Student: The target is bacterial translation initiation factor IF-1: MPRPPDLVDGVVVEPLPDGMFWVELENGVKVLAHVADRLRTHFPRLLAGDRVRVELAETDRSRGRIKEIRR

The starting antibody Fv, numbered sequentially along each chain, is: VH: QVQLVQSGAEVKKPGASVKVSCKASGYTFTRGDMNWVRQATGQGLEWMGWMQPYNGVTGYAQKFQGRVTMTRNTSISTAYMELSSLRSEDTAVYYCARHPDRDRSRWSTGMGVWGQGTTVTVSS VL: QSVLTQPPSVSAAPGQKVTISCSGSSSNIGDQRVYWYQQLPGTAPKLLIYSNNKRPSGIPDRFSGSKSGTSATLGITGLQTGDEADYYCGTWDTSGTADYVFGGGTKLTVL

In silico complex, binder last:
């Protein structure tokens, strides 16, 4: 089995239309992120200030997928 | 006292590689990101990339992709930057710089702690 | 040339005010938080402003930051001879793969 992707810490800044979010990573970059399908079913709502972990897109570190919620 | 202490000056020939170390103390090394920034004499600052010490994930500046490798040894709280295929224009002071995470609501505090710099001279 | 444009130099007398501009684009200053760094001669850079307008502990309130659209400004009031340094803006740029970028730097001379 492949290793799970490495995740980066971030904080939700603002929800956006169509289930997207601005997430600020610990290094200060704001990335455009969506919630992973499995997580969306279990934790359907994110609010500004929520701590998350993000899987960055392989070829585009400005986009990602929220894989964990750390509250 | 949070400190980043870098390895000493290096003189290299074109085509060689250099590996600069950055030893952290005064905080939990695996918390926060490590950045590498260089500055040629009389020139501006140039970001090279970041590395997350806890997992080794990196993001390299496009200019250095393919020539730079950033790593760490968590057991000795040390980050490394290696630059290969050196040219004279790589002559610069190389800094490590860290994001402190002392304020959870302000995770994006920028590069708040800097090493003293390591001079790398590339000459034929 | 730098992705972020700064004037190469500015000058003012002690006690005066100066501003330093930083011009970018929607993929950097427009969307991202702006940082400012001070570099005194012969030293490593020091974080001066983060998140557009916030000061780290130990930075006096005569240093201020702001942004509007795709431009950012560092303000310094009550200039002192010890403020003579190079000043850099910095931010993330998401037009490519999310690289951090610095402005070209501004040399402040206190006359």
């Amino acid at each position: 089995m492949p290793r799970p992707p490495d995740l980066v810490d971030g904080v939700v800044v603002e929800p956006l239309p169509d289930g997207m979010f601005w997430v600020e990573l610990e290094n200060g970059v704001k990335v455009l992120a969506h919630v992973a399908d499995r997580l969306r079913t279990h934790f359907p709502r994110l609010l500004a200030g929520d701590r998350v972990r993000v899987e960055l897109a392989e070829t585009d570190r400005s986009r990602g997928r929220i894989k964990e919620i750390r509250r | 006292q949070v400190q980043l202490v870098q390895s000493g000056a290096e003189v290299k020939k074109p085509g060689a590689s250099v590996k600069v170390s950055c030893k952290a103390s005064g905080y939990t090394f695996t918390r926060g990101d490590m950045n590498w920034v260089r500055q040629a004499t009389g020139q501006g600052l140039e970001w090279m990339g970041w590395m997350q010490p806890y997992n080794g994930v990196t993001g390299y500046a496009q200019k250095f992709q393919g020539r730079v490798t950033m790593t760490r040894n968590t057991s000795i709280s040390t980050a490394y930057m290696e630059l290969s295929s050196l040219r004279s224009e790589d002559t610069a002071v190389y800094y490590c710089a860290r994001h402190p995470d002392r304020d959870r609501s302000r995770w994006s505090t920028g590069m708040g702690v800097w090493g003293q710099g390591t001079t790398v001279t590339v000459s034929s | 040339q730098s992705v972020l444009t700064q004037p190469p130099s500015v000058s003012a007398a002690p006690g005066q005010k100066v501003t330093i501009s930083c011009s970018g684009s929607s993929s950097n200053i427009g969307d991202q938080r702006v940082y400012w760094y001070q570099q005194l001669p012969g030293t490593a850079p020091k974080l001066l402003i983060y998140s557009n307008n916030k000061r780290p502990s130990g930075i006096p309130d005569r240093f201020s930051g702001s942004k509007s659209g795709t431009s950012a400004t560092l303000g310094i009031t009550g200039l002192q001879t010890g403020d003579e340094a190079d000043y850099y803006c910095g931010t993330w740029d998401t037009s490519g793969t999310a690289d951090y970028v610095f402005g070209g730097g501004t040399k402040l001379t206190v006359l």

Tutor: Every structure and effect here is a computed prediction, not a measurement.

Student: Would swapping the starting design for VH W107D + VL T97Y improve predicted binding?

Tutor: No, it's a setback. Beforehand, VH W107 rests against target V11 and E26, and the VL T97 backbone hydrogen-bonds to target R61. The variant cannot be placed reliably. Aspartate may be repelled by target E26, but either change could be responsible.

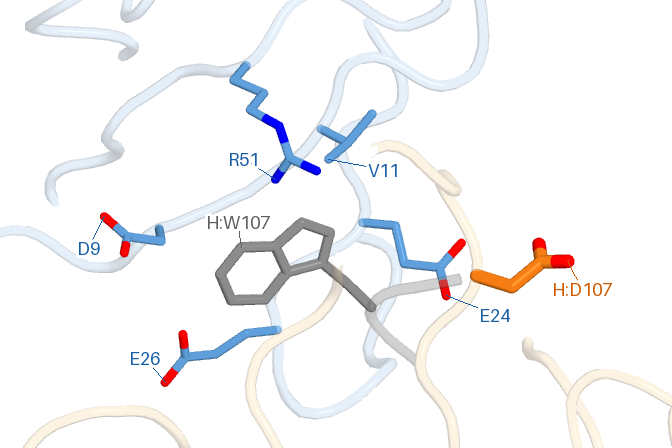
VH W107D overlaid on the earlier pose near target V11 and E26, with the old side chain gray, the new orange and target residues blue. Dashes in these pictures mark polar contacts in a single prediction; the text follows the consensus of the predictions, so the two can differ.

Student: If I introduce VH R104Q + VH W107K, does modelled binding go down?

Tutor: Yes, it drops sharply, leaving no dependable pose. Glutamine removes a positive charge beside target R51, but lysine plausibly cannot replace the broad ring lying on target V11 and E26.

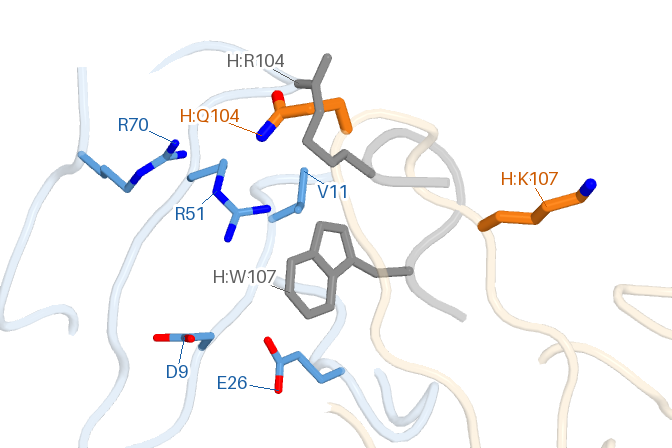
VH R104Q + VH W107K near target V11, E26 and R51.

Student: Can VL W92V out-bind the working design?

Tutor: No, it's predicted to fall far short, with no trustworthy pose. The tryptophan covers target N27 and V29 and hydrogen-bonds to the N27 backbone. Valine lacks both that reach and the ring's donor, which likely explains the loss.

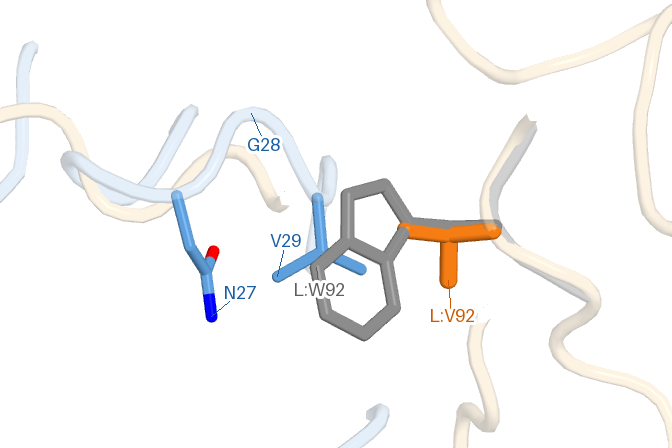
VL W92V overlaid on the earlier pose beside target N27, G28 and V29.

Student: Before I order VH R104G + VH S105T, is it expected to hurt binding?

Tutor: No, it's essentially neutral. Glycine gives up contact with target R51, and neither residue at VH 105 engages steadily. The arginine seems dispensable, though the starting design stays.

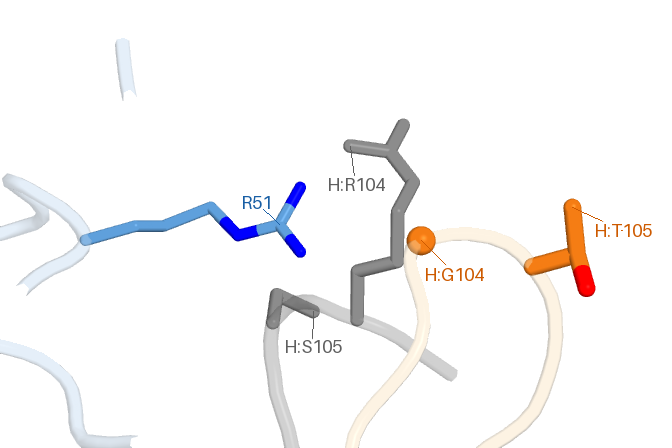
VH R104G + VH S105T near target R51.

Student: Would switching to VH D101R + VL T97S improve our prediction?

Tutor: Yes, and it becomes the working design. Arginine reaches target E26, where aspartate has no stable contact, probably suiting that acidic surface. Serine keeps the backbone bond to target R61 and adds one to R61's own backbone. Either may help, although VH W107 loses its packing and VL A98 a hydrogen bond.

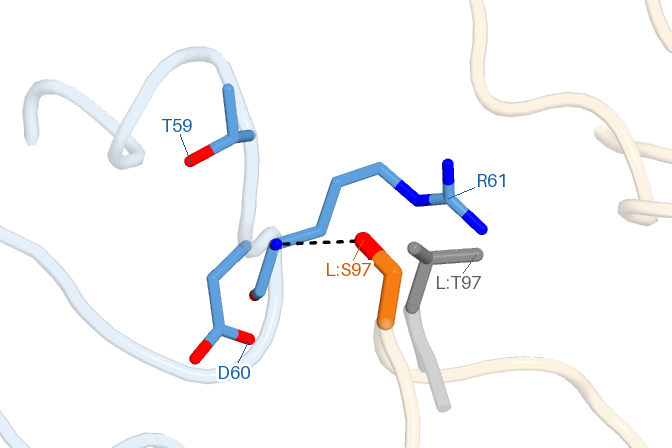
VL T97S beside target T59, D60 and R61.

Student: With VH R101N + VL Q32E, does computed binding fall?

Tutor: Yes, steeply, and the pose becomes uncertain. Asparagine removes the positive charge at target E26, while glutamate replaces a glutamine bonded to the target K30 backbone. Glutamate's side chain cannot donate such a bond, so both changes are suspects.

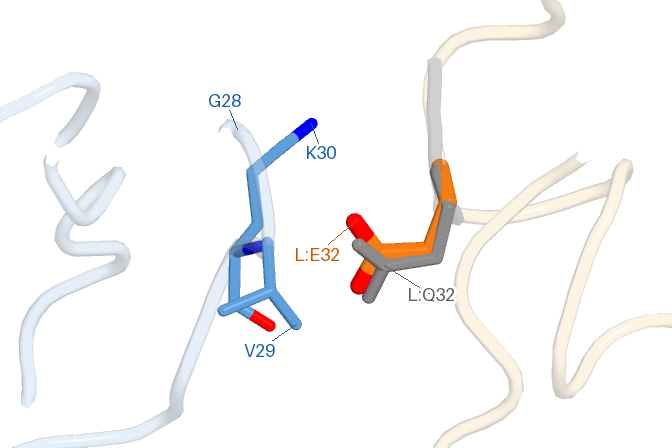
VL Q32E overlaid on the earlier pose near target V29 and K30.

Student: Can VH H99N + VH S108G beat the working design?

Tutor: Yes, it's predicted to, and both carry forward. Asparagine stays against target N27 without histidine's hydrogen bond. Glycine replaces a serine that by now lacks steady contact, and bonds backbone to backbone with target E26. VH W107 settles onto target D9, G10 and V11, although VL D31 loses its bond to target K30. Smaller residues may let the loop fit closer.

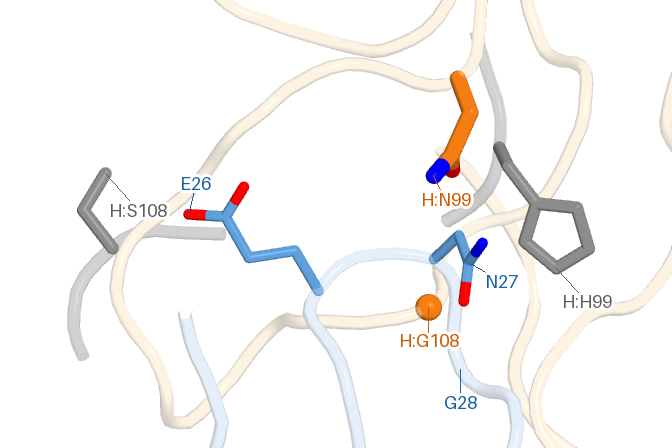
VH H99N + VH S108G beside target E26, N27 and G28.

Student: Before VL S97Y goes on the order sheet, does it hurt?

Tutor: Yes, predicted binding suffers. Tyrosine leans on target T59 and D60 but forfeits serine's hydrogen bond to the target R61 backbone. The added packing apparently doesn't repay that loss.

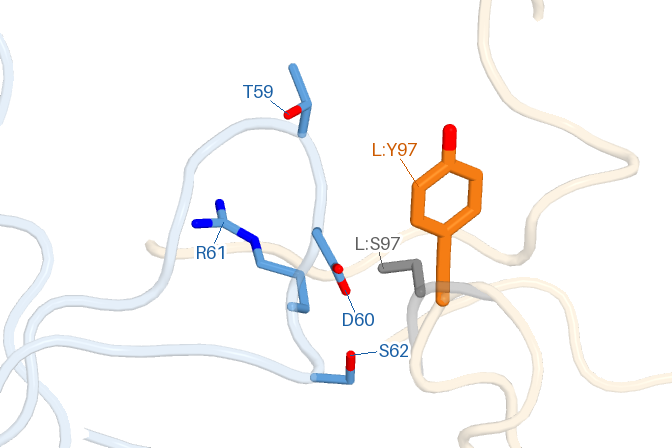
VL S97Y near target T59, D60 and R61.

Student: Would adopting VH R101D + VH R104D improve modelled binding?

Tutor: No, it's a major setback, with no reliable pose. In the working design, VH R101 now forms salt bridges with target D9 and E26, which would probably repel aspartate. VH D104 should suit the charge of target R51, making VH R101D the likelier cause.

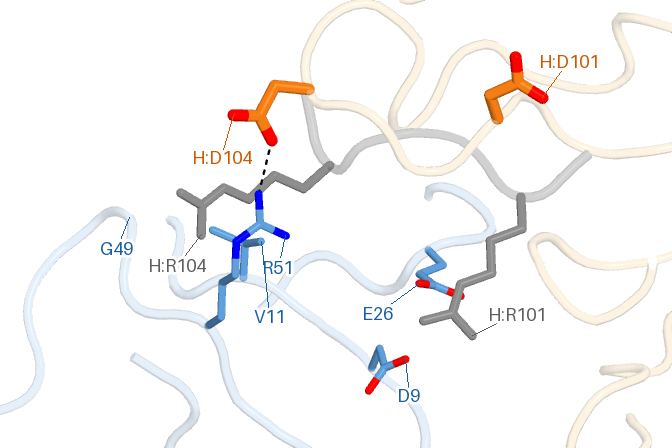
VH R101D + VH R104D near target D9, E26 and R51.

Student: If I make VH R101W + VL T94S, does predicted binding weaken?

Tutor: Yes, greatly. Tryptophan still touches target E26 but forms neither salt bridge, and VH W107 slips off target D9 and G10. Serine trades packing against target S62 for a backbone hydrogen bond. Bulk seems a poor substitute for charge, though this round doesn't separate the changes.

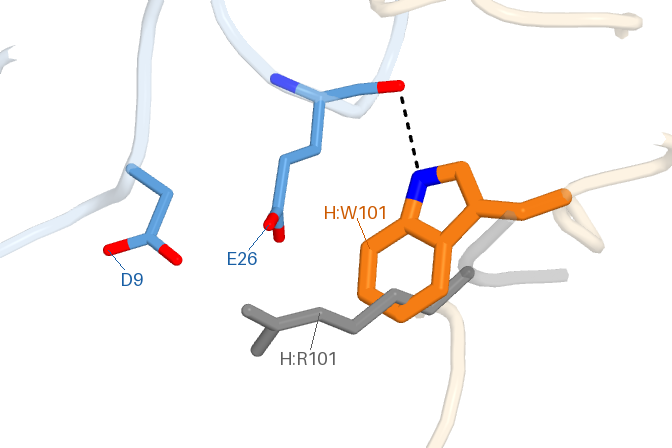
VH R101W beside target D9 and E26.

Student: Can VH R104N + VL A98R bind more tightly than the working design?

Tutor: No, the prediction falls well short. Asparagine leaves target R51. VL A98 fits against target R61 and S62, whereas arginine reaches target L56 and bonds to R61's backbone, bringing two positive charges together. The pose shifts and several VH contacts vanish, perhaps through crowding and repulsion.

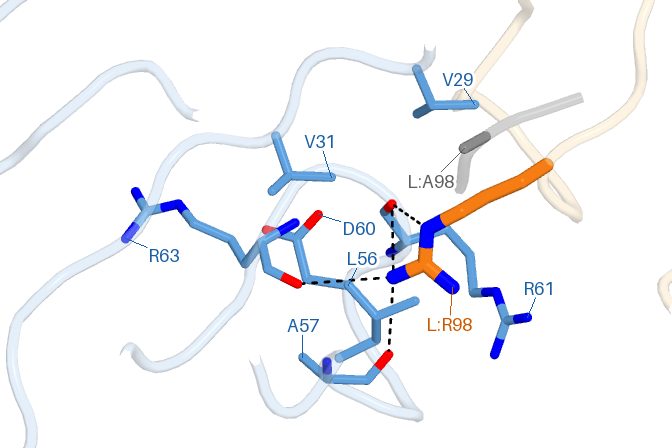
VL A98R near target L56, R61 and R63.

Student: Before ordering VH W107R + VL Q32E, should I expect weaker binding?

Tutor: Yes, computed binding suffers badly, and no clear pose emerges. The tryptophan spans target D9, G10, V11, L25 and E26, and the glutamine holds the target K30 backbone. Losing either could matter.

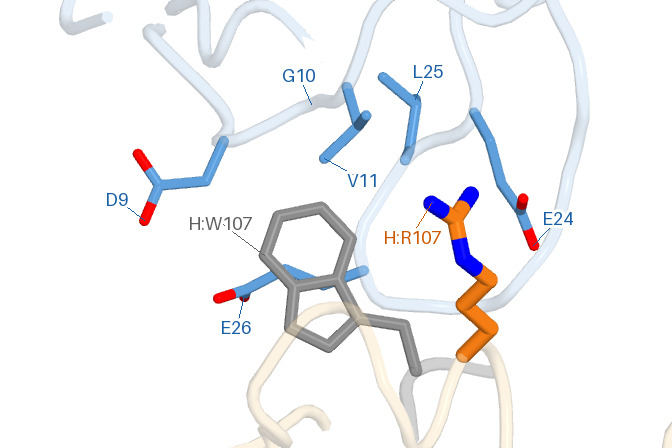
VH W107R overlaid on the earlier pose near target D9, V11 and E26.

Student: Would moving to VH D33I improve the working design?

Tutor: Yes, it's a predicted improvement, and it's kept. Aspartate only grazes target N27, while isoleucine nestles against both E26 and N27. VH G32 and Q52 gain hydrogen bonds to target E26 and L7 respectively, and VH W50 meets target V8. The benefit probably combines better packing with removing a negative charge near an acidic patch.

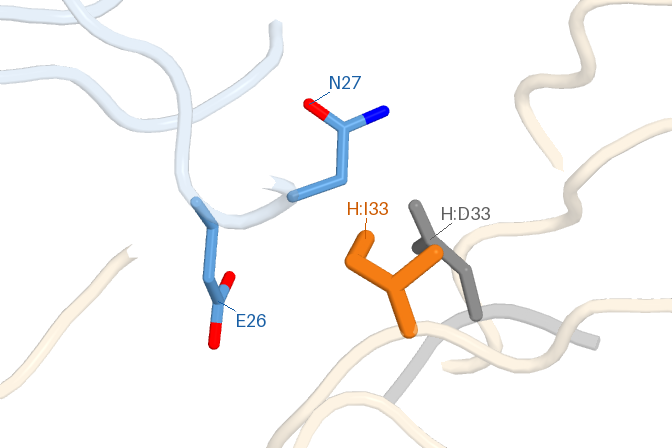
VH D33I beside target E26 and N27.

Student: If I add VH R104D + VL G96H, does expected binding drop?

Tutor: No, it holds steady, so neither is kept. Aspartate removes the like-charge pairing with target R51 but hardly reaches it. Histidine makes no lasting contact where glycine skims target D60 and S62. Both positions look peripheral.

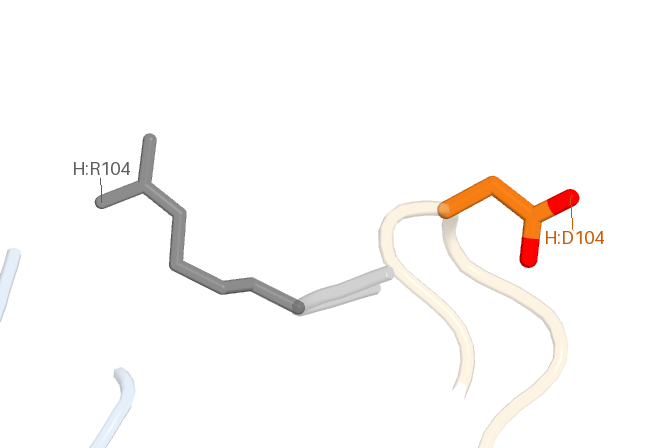
VH R104D, with the old binder overlaid on the new pose and no target residue close enough to draw.

Student: Can VH R31K out-bind the working design?

Tutor: No, they tie in the prediction, and arginine stays. It merely brushes target E26, and lysine keeps the charge without steady contact, so little seems at stake.

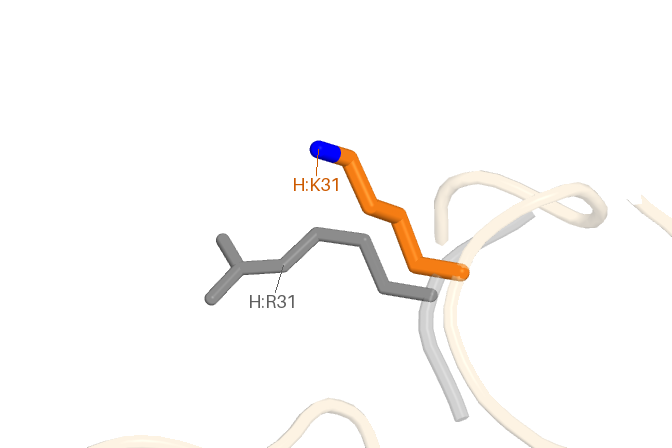
VH R31K, with no target residue close enough to draw.

Student: Before I list VH R104Y for ordering, does it harm modelled binding?

Tutor: No, it's effectively neutral and isn't adopted. Tyrosine replaces the positive charge near target R51 with packing against V11 and R51. The contacts don't explain why that brings no gain.

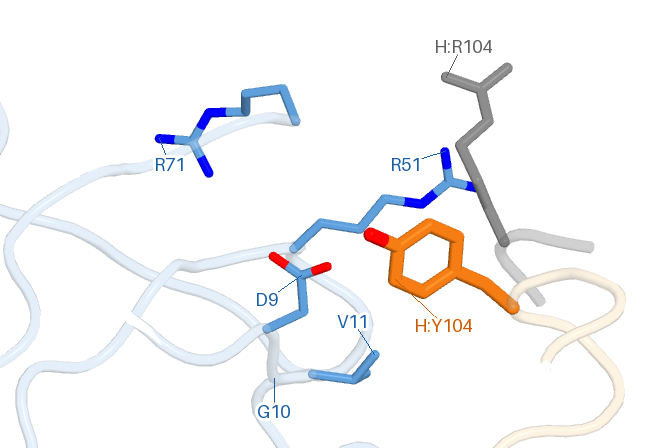
VH R104Y near target V11 and R51.

Student: Would trading the working design for VL Y35N + VL A98I help?

Tutor: No, it's a predicted setback. Asparagine loses tyrosine's faint touch on target N27 and G28. Isoleucine meets target V29 and R63 instead of R61 and S62, and the pose shifts. As with arginine at VL 98, bulk may displace the binder, though neither change there comes alone.

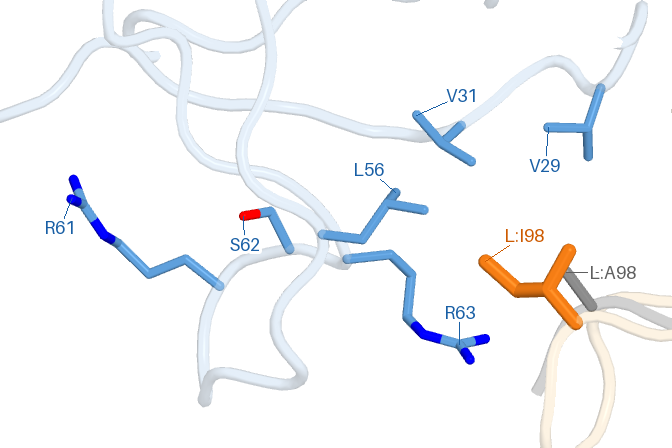
VL A98I near target V29, R61, S62 and R63.

Student: If I introduce VH R104I + VH G108A, does computed binding decline?

Tutor: No, it stays level, and the working design stands. Isoleucine, replacing the charge near target R51, scarcely touches it. Alanine packs and backbone-bonds with target E24, which glycine only skims. VH R102 gains contacts, but VH R101 loses its bridge to target D9, so the effects may cancel.

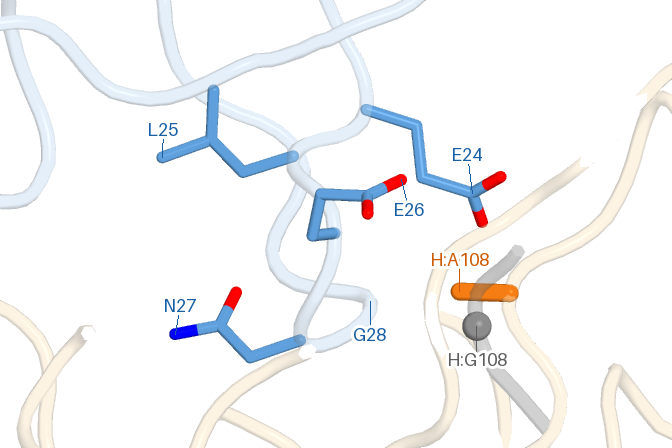
VH G108A beside target E24 and E26.

Student: Which design comes out best overall?

Tutor: The one carrying VH D33I + VH H99N + VH D101R + VH S108G + VL T97S. It has a confidently modelled interface and is predicted to bind far better than the start: VH: QVQLVQSGAEVKKPGASVKVSCKASGYTFTRGIMNWVRQATGQGLEWMGWMQPYNGVTGYAQKFQGRVTMTRNTSISTAYMELSSLRSEDTAVYYCARNPRRDRSRWGTGMGVWGQGTTVTVSS VL: QSVLTQPPSVSAAPGQKVTISCSGSSSNIGDQRVYWYQQLPGTAPKLLIYSNNKRPSGIPDRFSGSKSGTSATLGITGLQTGDEADYYCGTWDTSGSADYVFGGGTKLTVL

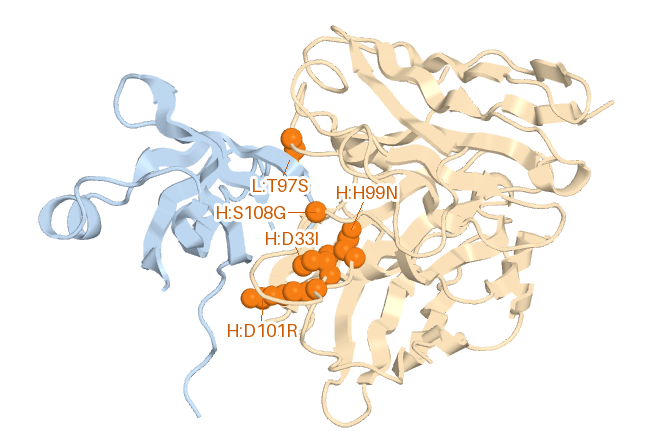
The final complex, with the target pale blue, the binder pale orange and side chains differing from the start as orange spheres.

Student: What does this target want from a binder?

Tutor: The predictions favor a positive charge at VH 101, bridging target D9 and E26, with a hydrophobic side chain at VH 33 against target E26 and N27. They favor tryptophans at VL 92, over target N27 and V29, and at VH 107, across target D9 to V11. Compact residues appear to suit VH 99 and 108, and VL 97 and 98 beside target R61, while glutamine at VL 32 bonds to the target K30 backbone.

VH 104 tolerates varied side chains without gain. The predictions discourage acidic residues facing target E26, replacing either tryptophan, and bulk beside target R61. Support is most direct at VH 33, VL 92 and VL 97, where single changes alter the outcome; the other preferences are inferred from pairs.